# Reading a nanobody interface on a Flavobacteriaceae toxin

The target, a toxin from Flavobacteriaceae: MSKYVLAQEAENDIEEIFEFGEYKFGKAQAISYLIQMEEYFVLLAENPGIGKKRNEIKEGLFSLPYVSHIIFYRILENHIRIVRVLYGGRDLVRFLK

The starting binder, a nanobody (VHH): EVQLVESGGGLVQPGGSLTLSCAASGSTDNIIYSAWYRQAPGKKRELVAGINAYDDTNYADSVKGRFTISRDNAKNSVYLQMNSLRAEDTAVYYCAVVLYTAPKLRHWGQGTLVTVSS

Predicted structure:
Amino acid sequence: MSKYVLAQEAENDIEEIFEFGEYKFGKAQAISYLIQMEEYFVLLAENPGIGKKRNEIKEGLFSLPYVSHIIFYRILENHIRIVRVLYGGRDLVRFLK
Amino acid sequence: EVQLVESGGGLVQPGGSLTLSCAASGSTDNIIYSAWYRQAPGKKRELVAGINAYDDTNYADSVKGRFTISRDNAKNSVYLQMNSLRAEDTAVYYCAVVLYTAPKLRHWGQGTLVTVSS
Repeated sequence: MSKYVLAQEAENDIEEIFEFGEYKFGKAQAISYLIQMEEYFVLLAENPGIGKKRNEIKEGLFSLPYVSHIIFYRILENHIRIVRVLYGGRDLVRFLK
Repeated sequence: EVQLVESGGGLVQPGGSLTLSCAASGSTDNIIYSAWYRQAPGKKRELVAGINAYDDTNYADSVKGRFTISRDNAKNSVYLQMNSLRAEDTAVYYCAVVLYTAPKLRHWGQGTLVTVSS
């Protein structure tokens, strides 16, 4: 089974998403959102070619939309690394360096 | 709710060519990835080629330069052009798609046999 890892910044992004979701929609819905999001991480780990090439932002970057967020990842030798999970209305260049 | 039908397999000599076809029907609007896999006897099913919703393609190293994946959205079909076939390409070839709305499950066709033999 192919693997994914989360960069520290992606872990921080996910924590913020959970906290906002818990505040706005309640704990059960916030947990469900993250469980379903992780299904997409697994999907990308198994099929890294699914995501859109985002070389216009940074070479080797890929993305996949998930609801109102965008999952950003890189393809490495034996796994993928989830680098950020950002709300779709943000200035993506600034947040992705 | 997606049904996949593969065709085009058969017996071919080394160095020959075949075109595999995969026709999708049902709820096809949510397909975000289409791919060909193959499984030789006693081996694990392996990715051969894939094409995403943005027409980006990817290939296994063993088939690069010999195989080409393409898509015809008007026919809801994906094709695998296989050239310069070798004995080690002998396998059952499966079409698979991934739906955005059901990411846990790959939807598989029944498979089509390709035999490369003199």

The site on the toxin includes helical residues Q36, E39, Y40, L43, G49, I50 and L96, strand residues L64, P65 and Y66, and loop residues N47, G51, K52, K53 and V67. Numbering runs sequentially along each chain, without an antibody scheme.

All structures and binding outcomes here come from computation, and none was measured. Each variant makes one swap in the current lead, which at first is the starting nanobody, and only a swap that ranks better is carried forward.

## D56->E

Q: The binder's D56, in CDR2, rests against target K53. What does a longer acidic side chain do?

A: Predicted affinity increases, and this variant becomes the current lead. E56 touches both target K52 and K53 and hydrogen-bonds to the K53 backbone, while binder V98 loses target I50. The extra methylene probably gives the carboxylate better reach into this positive loop.

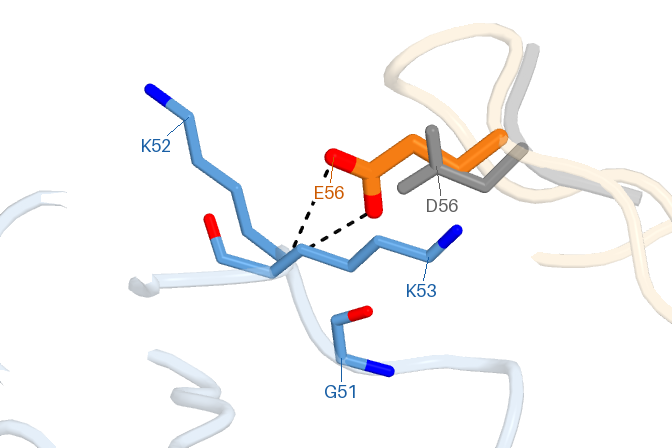
D56->E, with the old side chain in gray, the new in orange, and target G51, K52 and K53 in blue. These views use one predicted model apiece and draw its polar contacts as dashes; the text follows the consensus of the predictions, so the two can differ.

## K104->N

Q: In CDR3, K104 lies against target E39 and forms a salt bridge with it. How does neutral asparagine compare?

A: The ranking hardly moves, so K104 stays. N104 makes no lasting contact, and binder V98 regains target I50. The salt bridge seems to contribute little, as is common for charge pairs exposed to water.

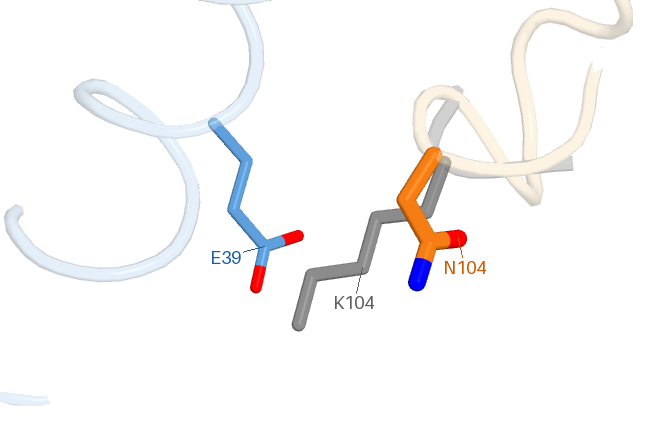
K104->N beside target E39.

## Y54->K

Q: Y54 in CDR2 leans on target K52. What if lysine replaces the ring?

A: The variant ranks far worse, and no reliable binding arrangement emerges. Losing a flat surface against the target's lysine is a likely cause, perhaps compounded by charge repulsion.

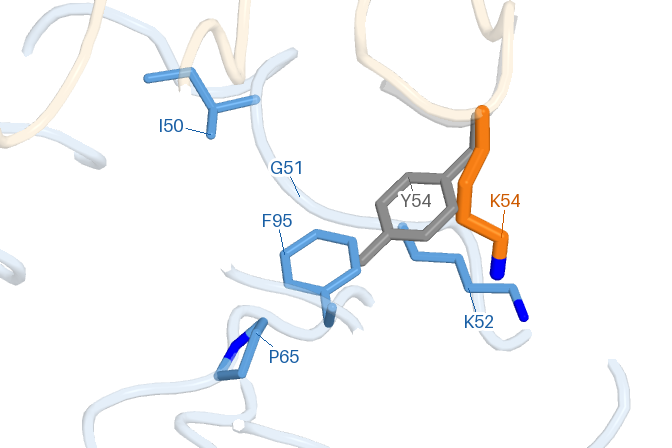
Y54->K overlaid on the current lead's pose, near target I50, K52 and P65.

## Y100->R

Q: CDR3's Y100 touches target Y40 and L96, hydrogen-bonds to the backbone of P65 and V67, and bonds to Y40 through its own backbone. How does arginine fare here?

A: Predicted affinity decreases. R100 holds none of those contacts steadily, and its positive charge may be poorly suited to this largely nonpolar patch.

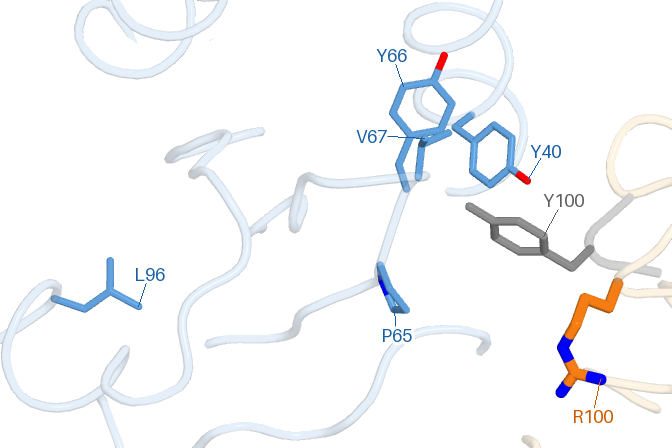
Y100->R among target Y40, P65, V67 and L96.

## Y33->E

Q: Y33 in CDR1 covers target N47, G49 and I50. What happens with glutamate?

A: Predicted affinity decreases sharply, and the nanobody cannot be placed with confidence. Glycine leaves the target backbone open to a flat ring, and a small charged group probably cannot cover it in the same way.

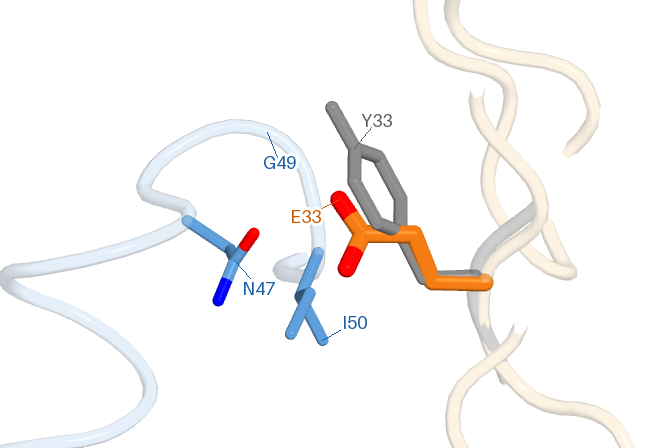
Y33->E overlaid on the current lead's pose, by target N47, G49 and I50.

## I32->W

Q: CDR1's I32 meets target I50, one isoleucine against another. What does the larger tryptophan bring?

A: It ranks far worse, with no dependable pose. The indole ring may be too bulky to fit while neighboring binder residues keep their places.

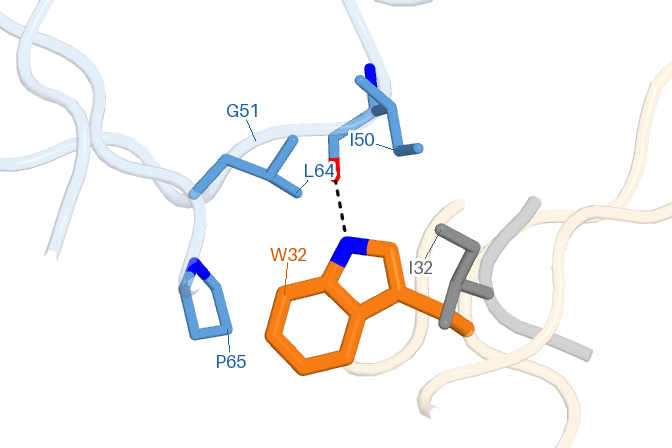
I32->W near target I50, L64 and P65.

## E56->R

Q: The binder's E56 touches target K52 and K53 and bonds to the K53 backbone. What follows from reversing its charge?

A: A large decrease in predicted affinity follows, and the binding arrangement becomes uncertain. Arginine would put a positive charge beside two lysines, so repulsion plausibly replaces attraction.

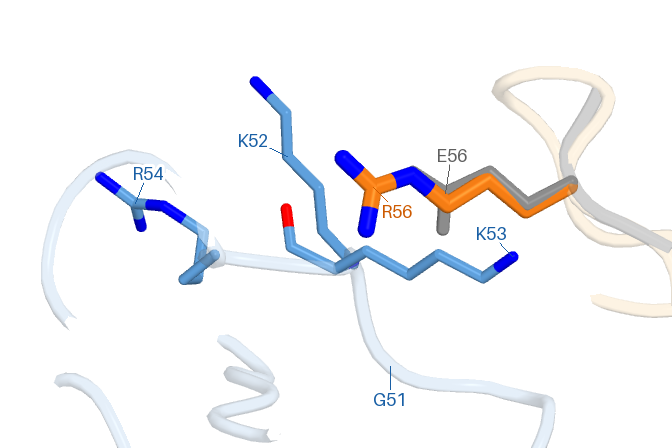
E56->R overlaid on the current lead's pose, by target K52, K53 and R54.

## N30->M

Q: N30 in CDR1 has no regular partner on the toxin. Does methionine change anything?

A: Predicted affinity is about unchanged, and N30 stays. M30 finds no partner either, which may explain the indifference. Elsewhere, binder R106 loses its salt bridge to target E46 at no evident cost.

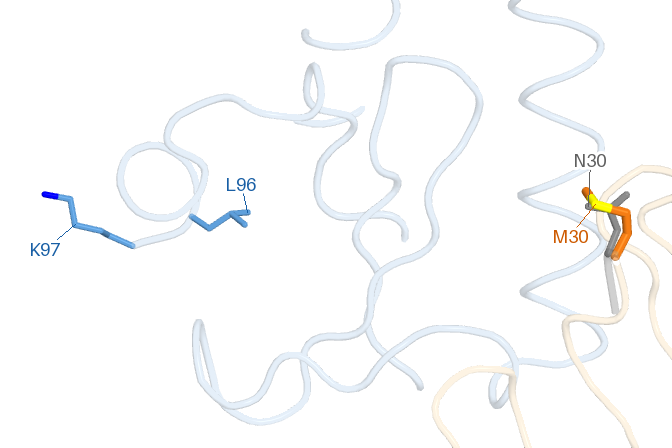
N30->M with target L96 and K97.

## I32->V

Q: Binder I32 sits against target I50. How does valine, one carbon smaller, compare?

A: It ranks far worse. V32 only grazes I50, and CDR3 changes too: Y100 loses its backbone bond to target Y40, P103 leaves Y40, and K104 no longer rests on target E39, although L105 gains target L43. A snug fit at position 32 may help seat the wider interface.

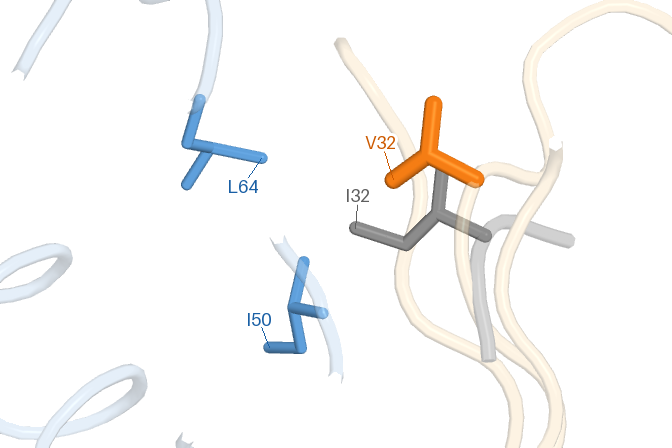
I32->V beside target I50 and L64.

## D29->L

Q: D29, also in CDR1, makes no sustained contact with the target. What comes of trading its charge for leucine?

A: The variant ranks about level with the current lead and is set aside. L29 is equally unengaged, so its hydrophobic surface apparently has nothing to bury against.

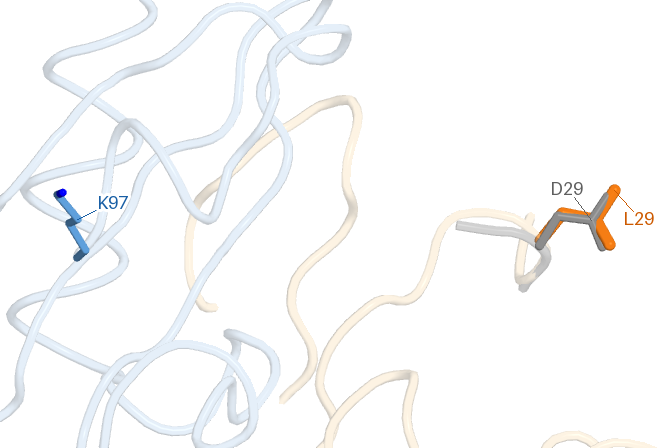
D29->L with target K97.

## Y33->R

Q: Binder Y33 lies across target N47, G49 and I50. What does arginine, with its flat, positive tip, do there?

A: The ranking is far worse, and no convincing complex is predicted. With both charges faring badly, the position seems to depend on a neutral aromatic surface.

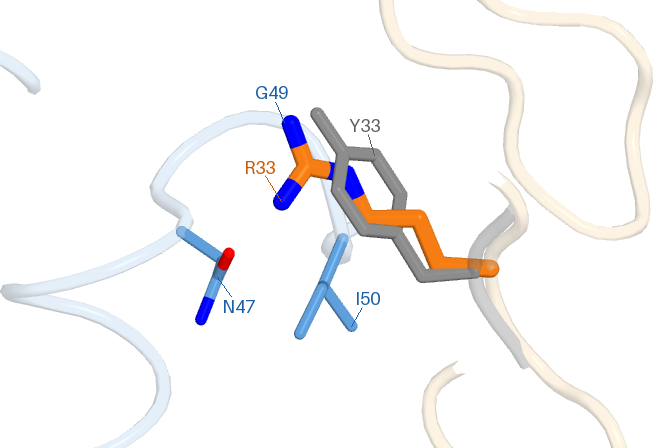
Y33->R overlaid on the current lead's pose, by target N47, G49 and I50.

## E56->L

Q: Binder E56 runs alongside target K52 and K53, bonding to the latter's backbone. What if it becomes nonpolar leucine?

A: Predicted affinity decreases steeply, leaving the pose in doubt. Leucine offers neither a negative charge nor a side-chain hydrogen bond. Together with the arginine result, this suggests that the carboxylate itself matters.

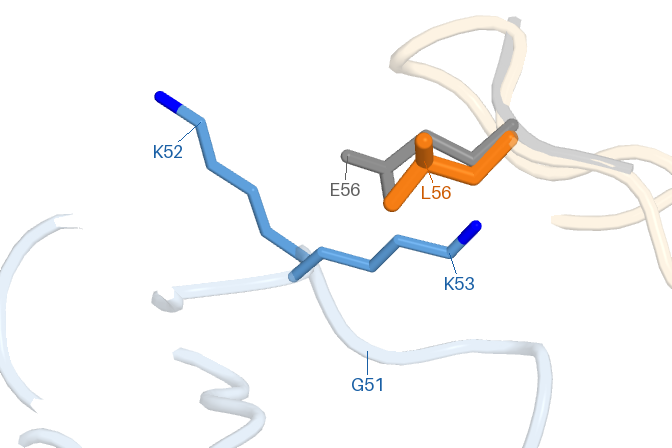
E56->L overlaid on the current lead's pose, by target G51, K52 and K53.

## Y100->E

Q: Binder Y100 engages target Y40, P65, V67 and L96. How does an acid fare in its place?

A: It ranks about the same, so Y100 stays. E100 keeps only the backbone bond to target Y40. Binder L105 gains target L43, while binder P103 and K104 let go of Y40 and E39, respectively. The ring appears dispensable, which points to charge as arginine's problem.

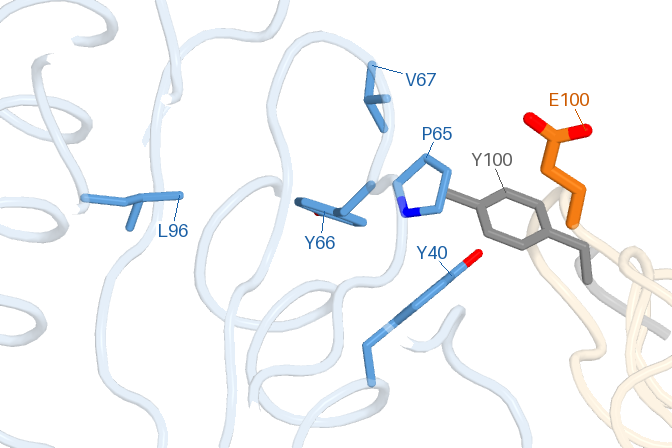
Y100->E among target Y40, P65, V67 and L96.

## Y54->D

Q: The binder's Y54 rests on target K52. What happens when aspartate faces that lysine?

A: The variant ranks far worse and has no trustworthy pose. Since lysine and aspartate both fare badly, the broad tyrosine ring probably supplies something that charge cannot replace.

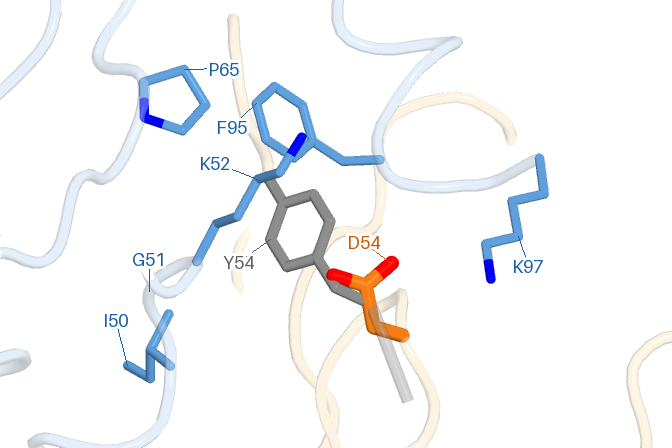
Y54->D near target I50, K52 and P65.

## R106->Q

Q: R106 in CDR3 forms a salt bridge with target E46 and a hydrogen bond with N47. What is the effect of neutral glutamine?

A: Predicted affinity increases, and Q106 joins E56 in the current lead. Q106 has no persistent partner, binder K104 loses its contact and salt bridge with target E39, and binder V98 regains target I50. These contacts, mostly losses, do not readily explain the gain.

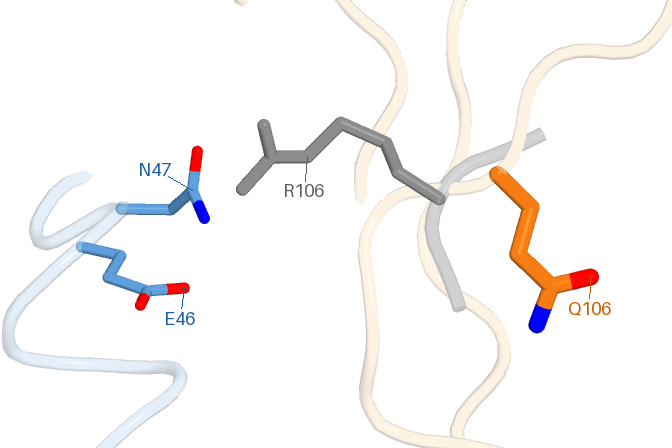
R106->Q beside target E46 and N47.

## T101->L

Q: T101 in CDR3 has no stable contact with the toxin. What does leucine do here?

A: This variant ranks better and takes over as the current lead. The pose shifts, and L101 nestles against target Y66 and V67 while its backbone bonds to Y40. Binder Y100 and P103 give up their contacts with Y40, which binder L105 now touches. Burying a hydrophobic side chain likely helps, though the rearrangement may also contribute.

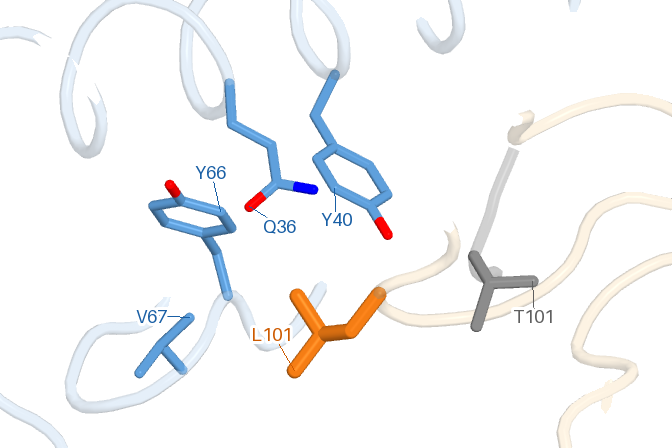
T101->L among target Q36, Y40, Y66 and V67.

## Y100->K

Q: In the shifted pose, binder Y100 touches target L96 and bonds to the V67 backbone. How does lysine compare?

A: Lysine ranks worse. K100 merely brushes target Y40 and keeps neither contact. As with arginine, and unlike glutamate, the swap adds a positive charge that seems unwelcome here.

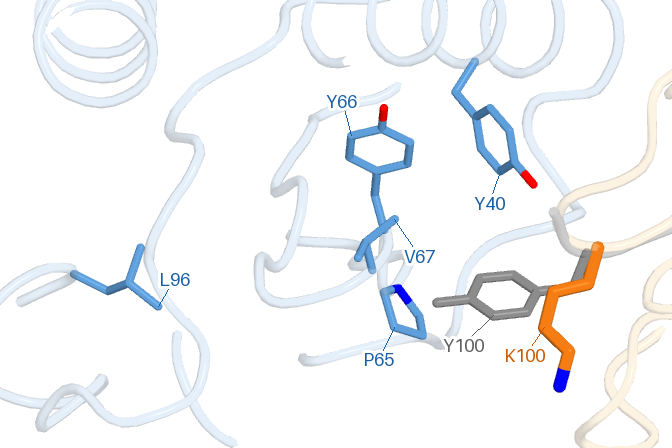
Y100->K among target Y40, V67 and L96.

## V98->I

Q: V98 in CDR3 contacts target L43 and I50. What does one more carbon do?

A: Predicted affinity holds roughly steady, and V98 stays. I98 keeps both contacts and adds target N47, while the backbones of binder L99 and A102 bond to target Y40 and Q36, respectively. There seems to be room for either residue, but the added contacts bring no clear benefit.

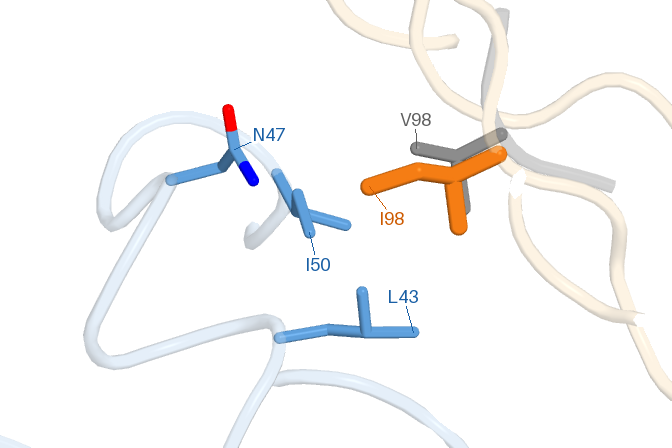
V98->I beside target L43, N47 and I50.

## I32->Y

Q: Binder I32 still meets target I50. What happens with tyrosine?

A: Predicted affinity decreases greatly, even though Y32 reaches target L64 and P65 as well as I50. Contacts alone do not account for this. Given the valine and tryptophan results, the position probably favors isoleucine's particular size and shape.

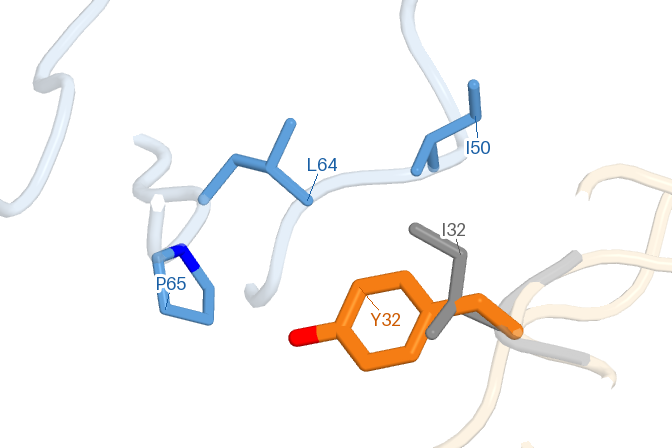
I32->Y near target I50, L64 and P65.

## The design with D56->E, T101->L and R106->Q

The best design overall carries these three swaps, ranks far better than the start, and has a confidently predicted interface.

Its sequence: EVQLVESGGGLVQPGGSLTLSCAASGSTDNIIYSAWYRQAPGKKRELVAGINAYDETNYADSVKGRFTISRDNAKNSVYLQMNSLRAEDTAVYYCAVVLYLAPKLQHWGQGTLVTVSS

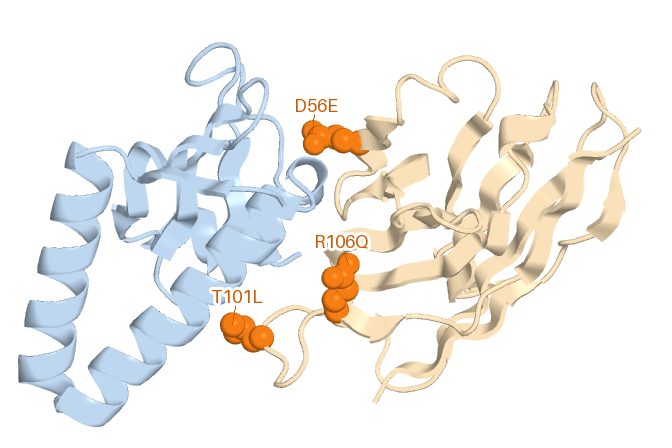
The whole final complex, with the target in pale blue, the binder in pale orange, and side chains that differ from the start as orange spheres.

## What this target wants from a binder

The predictions favor a closely fitted set of CDR1 and CDR2 residues around the target stretch from N47 to K53. That means isoleucine at binder position 32 against target I50, tyrosine at 33 over target N47, G49 and I50, and tyrosine at 54 against target K52. Binder position 56 does best with an acid beside target K53, and glutamate outranks aspartate. Binder Y37 and N52 also hydrogen-bond to this stretch, but no variant tests them.

In CDR3, the predictions favor leucine at 101 against target Y66 and V67, and glutamine over arginine at 106. Binder position 98 accepts valine or isoleucine, and position 100 accepts tyrosine or, at least before the pose shift, glutamate. The salt bridges to target E39 and E46 appear unnecessary, and the swaps tried at binder positions 29 and 30 make little difference.

For high predicted affinity, avoid resizing the binder's I32, replacing Y33 or Y54 with a charged residue, removing the acid at 56, or placing a positive charge at 100.